The starting design was a 124-residue nanobody directed at the eukaryotic small ribosomal subunit protein cS23. It rested all three of its CDR loops on a largely helical face of the target. Every structure here is a model, and every outcome reflects a computed assessment of the interface rather than a measured affinity.

Target sequence: MQKFVWKVVCLENKIAICLDQQLADKTSPVTEYFFWPQSDAWDELNKLLESKPWITLSNRIFVLNILTDLINYWDEKKSFDQSDWPLLKEKFPDVVFIYIK

Starting nanobody: QVQLVESGGGLVQAGGSLKVSCAASGRTFKRLPMAWFRQAPGKEREFVSGIEVLGQTSYADSVKGRFTISRDNTKNTVSLQMDSLKPEDTAVYYCAALKWTIGDIRDPENMNYWGQGTQVTVSS

Modelled complex:
């Protein structure tokens, strides 16, 4: 069973987003990082995942629905500060948030 | 707040065509699952058609093959092309949207945002 994990680096006035695949006790990158909102990370990640035939349609829908909800939530808040982490983990338990500074 | 703005309603003869459109405005929620519902006088609001963020479409049985939902992903605008219209299609058509992708797009009680509605009247 394929398992995918979004990784989100929380930066000043933006987020960087990539998808990893979890295999046993390790993860490996599926995508590079894309930025939101200064770049259209949603569109770039959607196109990239569609181009990977080994990712099933149901898994693609599942992970992109999470990405959609995440990006819409970021657009409401305009930032993901360290103080937001408890709520972010509650709303997005399948997303790994990384705070740099 | 997200605001939904419908346009394109009107009066049309049976067998004719009409296109209604809906845009999310006022906030940055441009990627929402969206649906059309309709309500005729004295009836409950019913699902007509929906479109998920990734473009997956659904239709009520009564409109399948006659209505086509489409979206412009860059503008988060959803349109409903209604062909072969019947008097039974006369209703106020409402655009609706989910705040989160996990809701059932067919269920009006799951919708977080509603437009004001646009009247479609089909005369015989």
């Amino acid at each position: 069973m394929q398992k995918f994990v979004w990784k989100v680096v929380c930066l000043e006035n933006k987020i960087a987003i990539c998808l990893d695949q979890q295999l046993a006790d390790k993860t490996s990158p599926v995508t590079e990082y894309f930025f939101w909102p200064q770049s259209d990370a949603w569109d770039e990640l959607n196109k990239l995942l569609e181009s990977k035939p080994w990712i099933t349609l149901s898994n693609r829908i599942f992970v992109l629905n999470i990405l959609t909800d995440l990006i819409n939530y970021w657009d409401e808040k305009k930032s993901f500060d360290q103080s937001d982490w408890p709520l972010l983990k509650e709303k997005f338990p399948d997303v790994v948030f990384i705070y740099i500074k | 707040q997200v605001q939904l703005v419908e346009s394109g309603g009107g009066l049309v003869q049976a067998g004719g065509s009409l296109k209604v459109s809906c845009a999310a405005s006022g906030r940055t929620f441009k990627r929402l699952p969206m649906a059309w519902f309709r309500q005729a006088p004295g009836k409950e609001r019913e699902f007509v058609s929906g479109i998920e963020v990734l473009g997956q479409t659904s239709y009520a049985d009564s409109v399948k093959g006659r209505f086509t939902i489409s979206r412009d992903n860059t503008k988060n605008t959803v349109s409903l092309q209604m062909d072969s219209l019947k008097p039974e299609d006369t209703a106020v058509y409402y655009c609706a949207a989910l705040k989160w992708t996990i809701g059932d797009i067919r269920d009006p009680e799951n919708m977080n945002y509603w437009g004001q509605g646009t009247q479609v009247t089909v005369s015989s």

Numbering runs sequentially along each chain, without an antibody scheme. In CDR1, F29 lay against target N72, while R31 leaned on target W42 and hydrogen-bonded to N72 through its backbone. CDR2 set V53, L54 and Q56 against a hydrophobic patch formed by target W42, I61 and L64. In CDR3, K99 paired with target E76, W100 covered D69 and Y73, and T101 sat against N65, T68 and D69.

Each round was compared with the baseline, the best design up to that point. Replaced residues always belong to the binder, and their contact partners to the target.

Round 1 tried L54Y/I102Y/G103L. L54 had packed against W42, I61 and L64, I102 only grazed D69, and G103 had no stable partner. The set was predicted to be neutral and was not kept. Y54 touched I61 and L64 but not W42, and positions 102 and 103 stayed peripheral. Binder R27 gained contacts with target W36 and P37 while binder T101 lost its hydrogen bond to the N65 backbone, changes that may have offset each other.

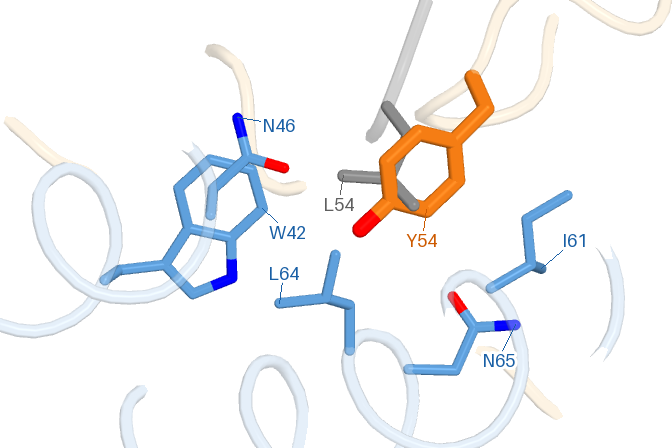
L54Y near target W42, I61 and L64, with the old side chain in gray, the new one in orange and target residues in blue. These views use one predicted model apiece and draw its polar contacts as dashes; the text counts only contacts that most of the models share.

Round 2 combined E52Q/L54Y/K99R, changing the hydrophobic contact at 54, the salt bridge from K99 to E76, and E52, which had no steady partner. It ranked far lower. The model could not place the binder with confidence, leaving the cause unclear.

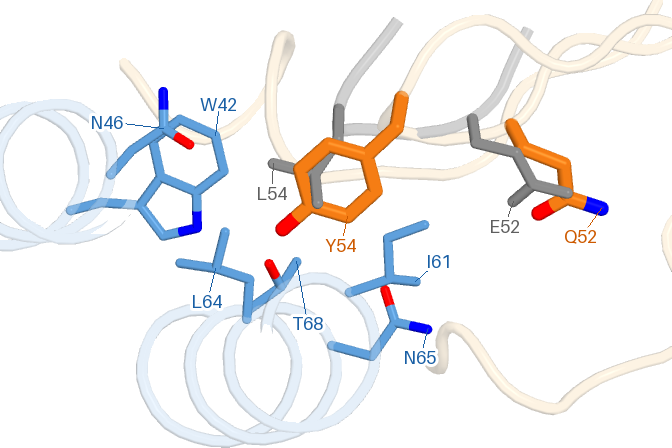
L54Y and E52Q beside target W42, I61, L64 and T68.

Round 3 made L54Y/G103L, again replacing the leucine on the hydrophobic patch and the uninvolved glycine. Predicted affinity increased, and this became the baseline. Y54 now packed against W42, N46, L64 and N65, with hydrogen bonds to W42, N46, T68 and the L64 backbone. Tyrosine plausibly suits a site where hydrophobic and polar groups meet, although L103, despite making no contact, may have contributed. Only the absence of I102Y separated this design from round 1, so that replacement seemed unhelpful in that setting.

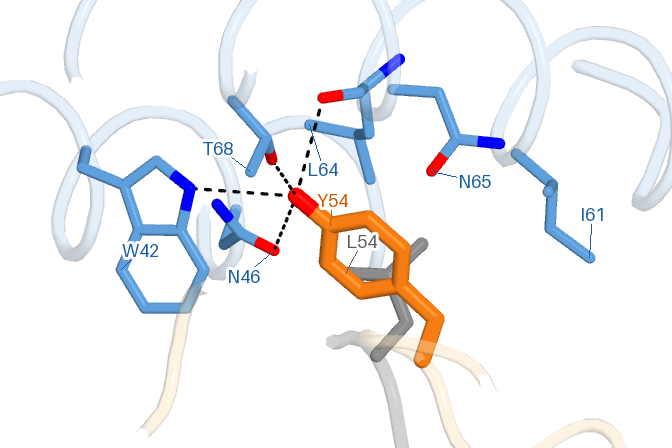
L54Y among target W42, N46, L64, N65 and T68.

Round 4 introduced R31K/V53M/Y54F. In the new baseline, R31 lay along W36, W42 and I71, hydrogen-bonded to N72 and formed a salt bridge with D75. V53 brushed W42 and T68, and Y54 held its hydrogen-bonded site. Predicted affinity was much lower. K31 paired with D40 instead, giving up W36, N72 and D75. M53 packed on W42 and L64, while F54 touched just I61 and L64. Keeping the positive charge at 31 had not preserved arginine's network, possibly because lysine lacks its broad, flat tip.

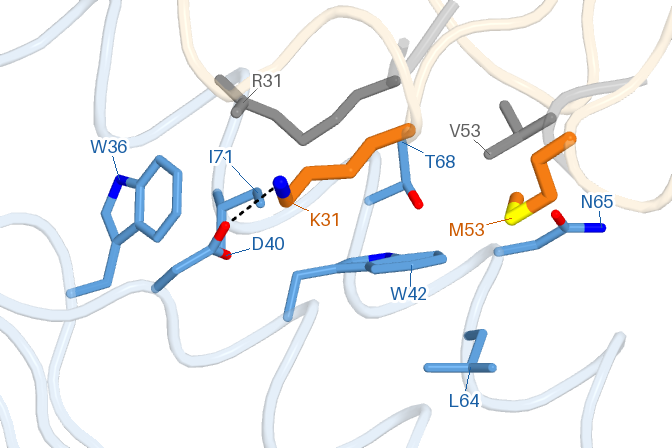
R31K and V53M near target W36, D40, W42, L64 and I71.

In round 5, R31A/T101M replaced that arginine along with the threonine that hydrogen-bonded to D69. The pair was predicted to be strongly deleterious. No reliable pose emerged, but neither new side chain could have supplied the original polar interactions.

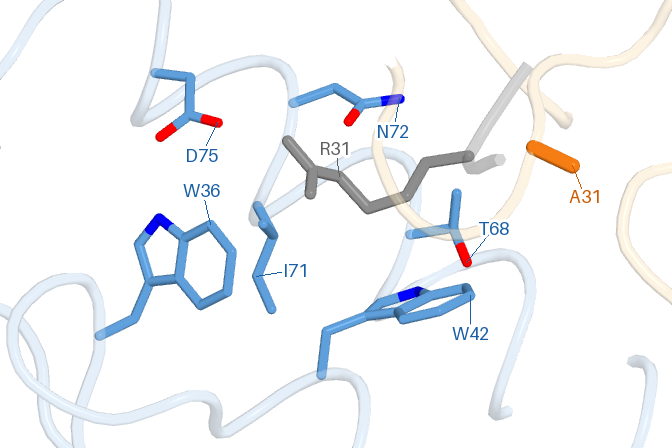
R31A laid onto the earlier design's pose, near target W42, N72 and D75.

Round 6, R31M/W100L, again changed the partner of N72 and D75, plus the tryptophan resting on D69, Y73 and F92. Predicted affinity decreased sharply, and the binder's position was uncertain. Methionine can mimic arginine's hydrocarbon stem but cannot form a salt bridge, which may have mattered.

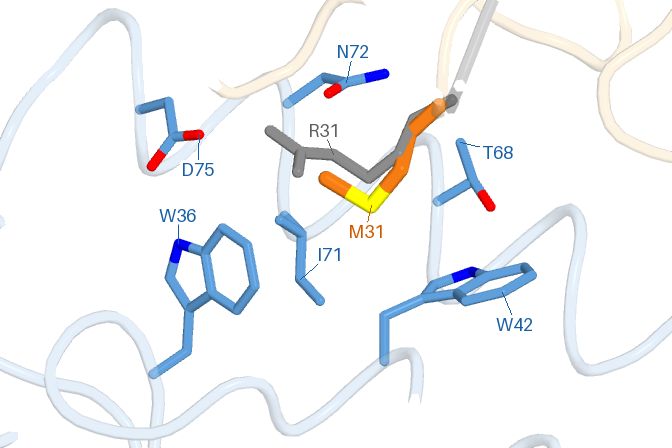
R31M beside target W36, W42, N72 and D75.

K30V/R31Q/Y113M followed in round 7. K30 had leaned on W42, R31 spanned W36 to D75, and Y113 just reached E76. The variant ranked far below the baseline, with no dependable binding geometry. Glutamine can hydrogen-bond, but it may have been too short and lacked the charge to stand in for arginine.

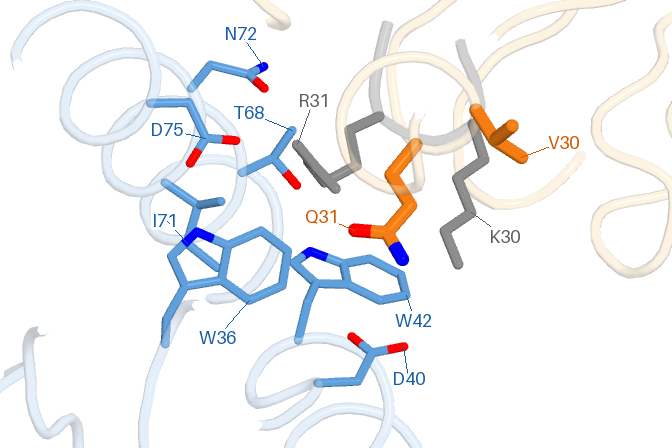
R31Q and K30V near target D40, W42, N72 and D75.

Round 8 tested Y54F/K99R/I102Y. Y54 had hydrogen-bonded to W42, N46, L64 and T68, K99 was paired with E76, and I102 skimmed D69. Predicted affinity was higher, so all three replacements were carried forward. F54 still packed against W42, N46, L64 and N65, suggesting that the ring could hold this site without a hydroxyl. R99 kept the salt bridge, and Y102 remained marginal. These contacts did not explain the gain.

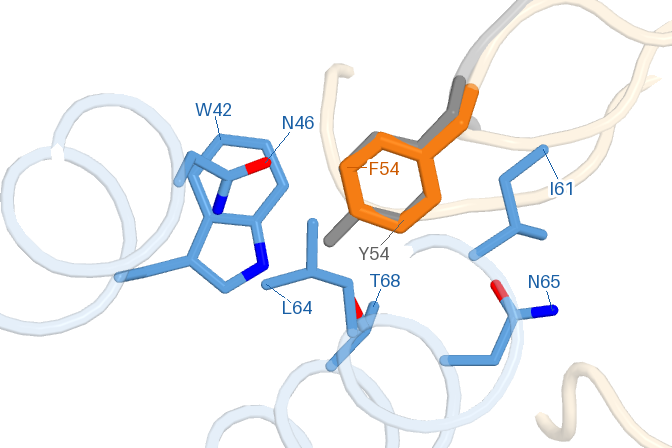
Y54F among target W42, N46, L64 and N65.

Round 9 applied R31Y/F54L/R99Y to the arginines paired with D75 and E76 and to the ring between W42 and L64. Predicted affinity decreased steeply. Y31 retained much of the packing and hydrogen-bonded to D40, and Y99 hydrogen-bonded to N72 and E76, but both salt bridges were gone. L54 shifted toward R60 and I61, away from W42 and N46. Neutral hydrogen bonds apparently could not make up for the combined losses.

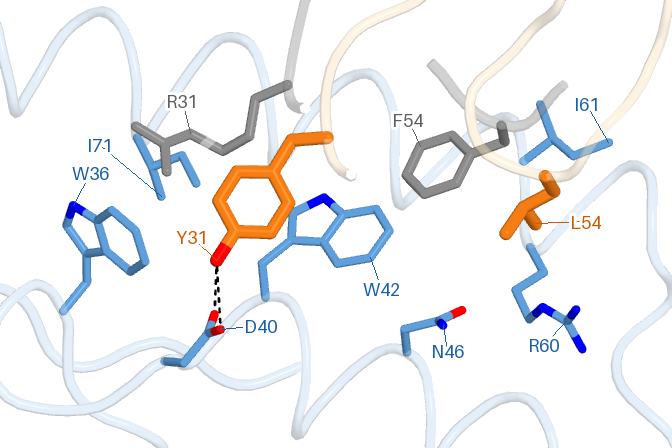
R31Y and F54L near target W36, D40, W42, R60 and I61.

In round 10, R31F/F54H/T101D altered the salt bridge to D75, the ring against W42 and the hydrogen bonding to D69. It ranked much lower, and the complex could not be modelled confidently. An aspartate beside D69 would be expected to repel it, though the other replacements could also have been responsible.

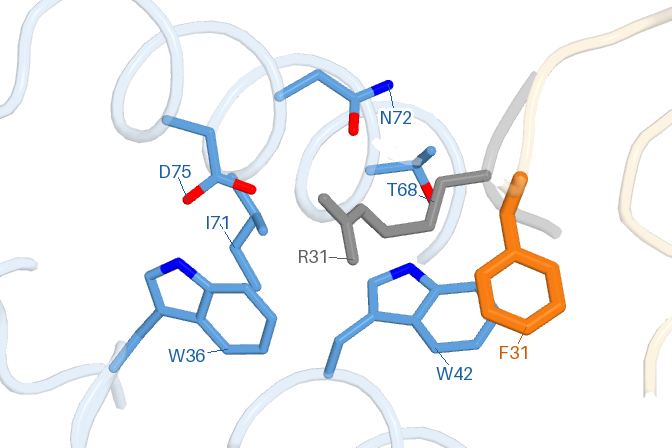
R31F laid onto the earlier design's pose, beside target W36, W42, I71 and D75.

Round 11 brought P33G/F54Y/W100T. P33 had no lasting contact, F54 packed against W42, N46, L64 and N65, and W100 covered D69, Y73, K91 and F92. The combination was predicted to be beneficial and became the baseline. Y54 regained hydrogen bonds to N46 and T68, and binder R99 added a backbone hydrogen bond to N72. G33 stayed off the target, T100 scarcely reached D69, and binder T101 lost its bond to the N65 backbone. The tryptophan's broad contact was dispensable here. Perhaps the smaller residues let the loops settle differently, but no single replacement could be credited.

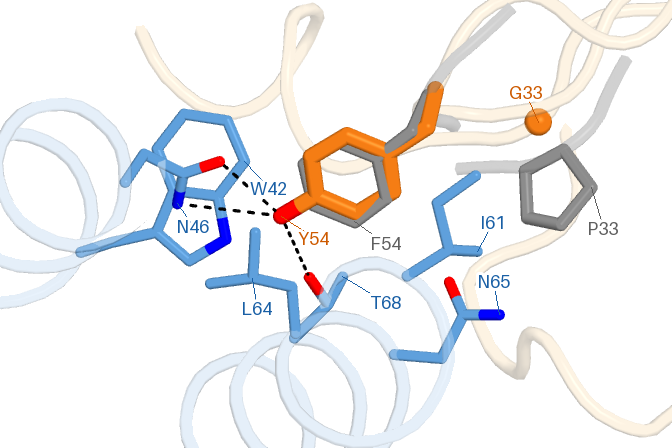
F54Y and P33G near target W42, N46, L64 and T68.

Round 12 tried G33V/R99V/T101S. G33 had touched nothing steadily, R99 engaged N72 and E76, and T101 packed against N65, T68 and D69. Predicted affinity was far lower. V33 made no contact, and V99 kept N72 but lost E76. S101 preserved the hydrogen bonds to D69 without packing on T68 or D69. The missing charge and methyl group were both plausible costs.

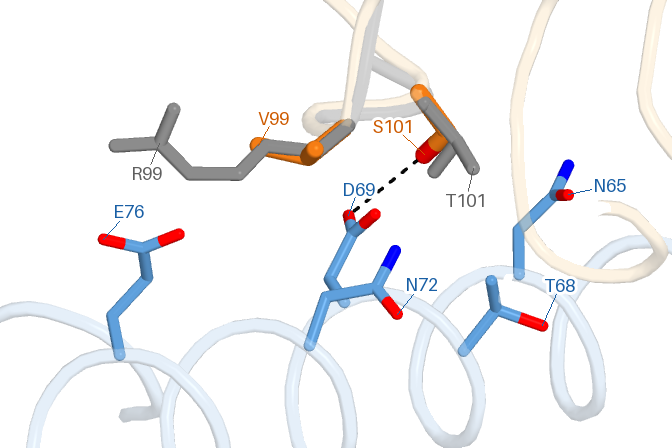
T101S and R99V beside target N65, T68, D69, N72 and E76.

Round 13, R31I/Y54M/Y113R, replaced the partner of D75, the tyrosine bonded to N46 and T68, and Y113, by now clear of the target. The set was predicted to be highly deleterious and yielded no trustworthy pose. Purely hydrophobic side chains at 31 and 54 probably left the polar parts of both sites unsatisfied.

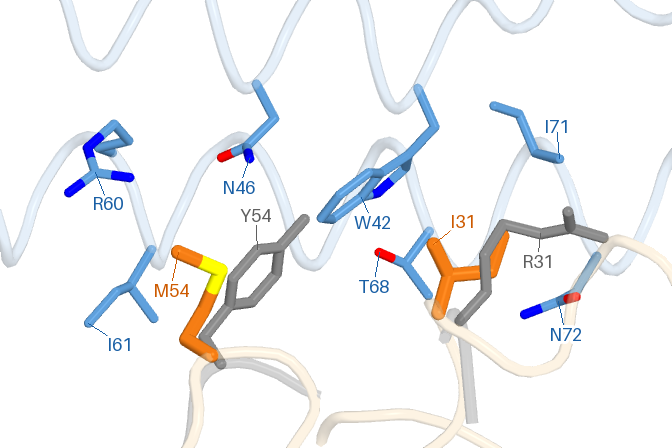
R31I and Y54M near target W42, N46, I61, I71 and N72.

For round 14, R31N/T101Y changed the residues hydrogen-bonded to N72 and D69, respectively. Predicted affinity decreased greatly, and the binder's placement was unresolved. Asparagine may have been too short for the first site, and tyrosine too bulky for threonine's close seat on the helix.

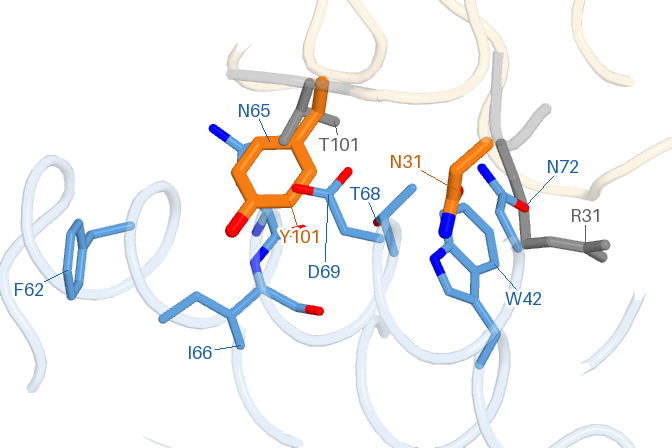
R31N and T101Y laid onto the earlier design's pose, near target W42, N65, D69 and N72.

Round 15 made K30E/R31W/R99K, whose original residues formed salt bridges with D43, D75 and E76, in that order. This design ranked far lower and had no convincing docked arrangement. Lysine at 99 had paired with E76 before, so suspicion fell more on CDR1, where one positive charge was reversed and another removed opposite acidic residues.

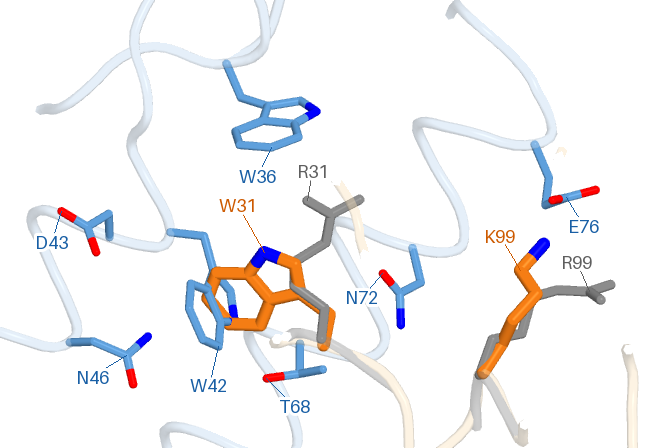
R31W and R99K laid onto the earlier design's pose, near target W42, D43, N72 and E76.

Round 16 combined R27Y/R31W/Y54R. Both arginines had packed on W36, with R31 also reaching D75, while Y54 lay against W42, N46 and L64. Predicted affinity was much lower. Without a credible pose, one could only infer that tryptophan was a poor substitute at 31, or that arginine disliked the partly hydrophobic site at 54.

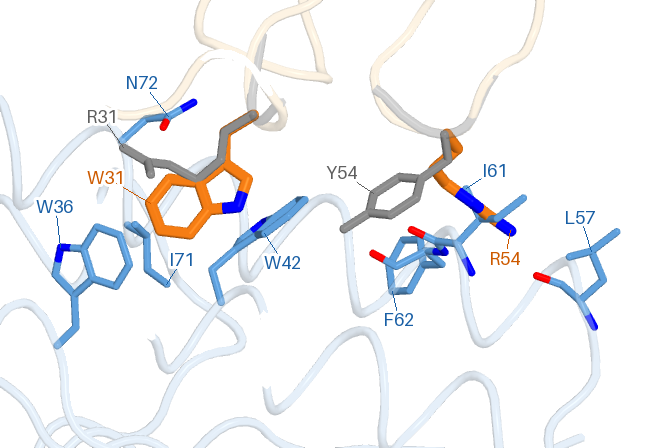
R31W and Y54R laid onto the earlier design's pose, near target W36, W42, I61 and I71.

In round 17, Y54A/R99V/T101S shortened the side chains that contacted W42 and N46, paired with E76, and packed on T68 and D69. Together they were predicted to be strongly deleterious. A54 touched only I61, and V99 and S101 shed the same contacts as in round 12. Binder V53 picked up W42, but this was apparently little compensation.

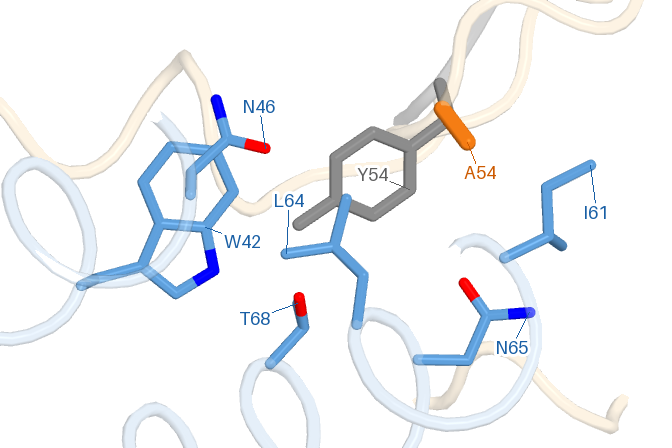
Y54A among target W42, N46, I61, L64 and T68.

Round 18 paired R31T/T101S, at the arginine spanning W36 to D75 and the threonine seated on N65, T68 and D69. The result ranked far beneath the baseline. T31 packed on W42 and T68 and still hydrogen-bonded to N72, but lost W36, I71 and D75. S101 kept its bonds to D69 with less packing, and binder Y54 slipped off N46. Retaining hydrogen bonds to N72 and D69 was seemingly not enough.

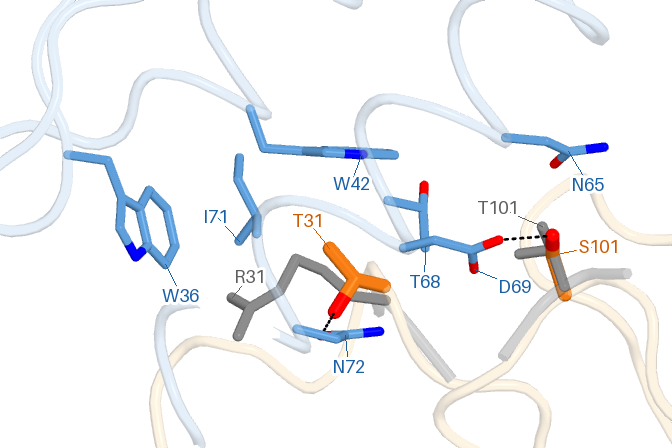
R31T and T101S near target W36, W42, T68, D69 and N72.

Round 19 tested R31G/Y54L, replacing two residues that packed on W42 and also made polar contacts, with N72 and D75 for the first and N46 and T68 for the second. Predicted affinity decreased drastically, and no pose was well supported. Losing the arginine side chain and the ring together probably weakened both sites.

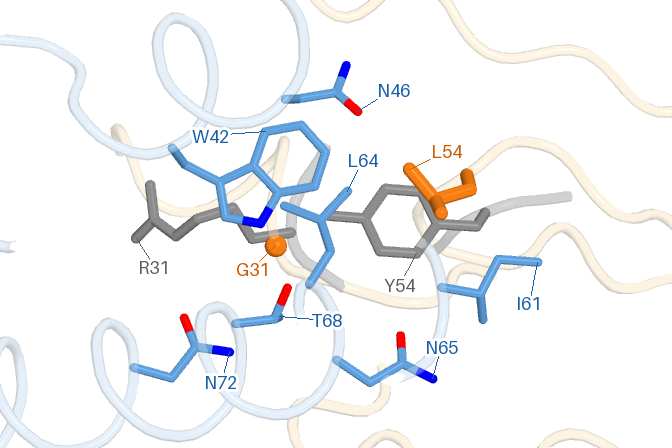
Y54L and R31G beside target W42, N46, L64, T68 and N72.

The best design overall came from round 11. It carried P33G/L54Y/K99R/W100T/I102Y/G103L, ranked far higher than the start, and had a confidently predicted interface.

Final nanobody: QVQLVESGGGLVQAGGSLKVSCAASGRTFKRLGMAWFRQAPGKEREFVSGIEVYGQTSYADSVKGRFTISRDNTKNTVSLQMDSLKPEDTAVYYCAALRTTYLDIRDPENMNYWGQGTQVTVSS

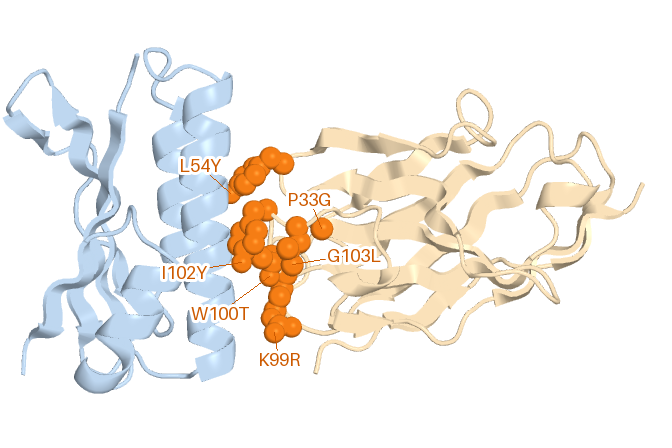
The final complex, with the target in pale blue, the binder in pale orange and side chains that differ from the start as orange spheres.

Against this target, the predictions favor a binder that packs around W42 and meets the nearby acidic residues with positive charge. Arginine at binder position 31 appears central, lying along target W36, W42 and I71 while reaching N72 and D75. Every variant that replaced it ranked far lower, although each also carried other changes. Binder R27 and K30 support it at target W36, W42 and D43.

Binder position 54 favors tyrosine or phenylalanine against target W42, N46 and L64, with tyrosine adding hydrogen bonds to N46 and T68. Position 99 favors arginine or lysine opposite target E76, and position 101 favors threonine, which both packs closely and hydrogen-bonds to target D69. Binder positions 33, 100, 102 and 103 accepted changes and ended with little or no direct contact. The predictions argue against replacing R31 even with lysine, putting small or non-aromatic residues at 54, removing the charge at 99, trimming or enlarging T101, and placing acidic side chains opposite this already acidic face.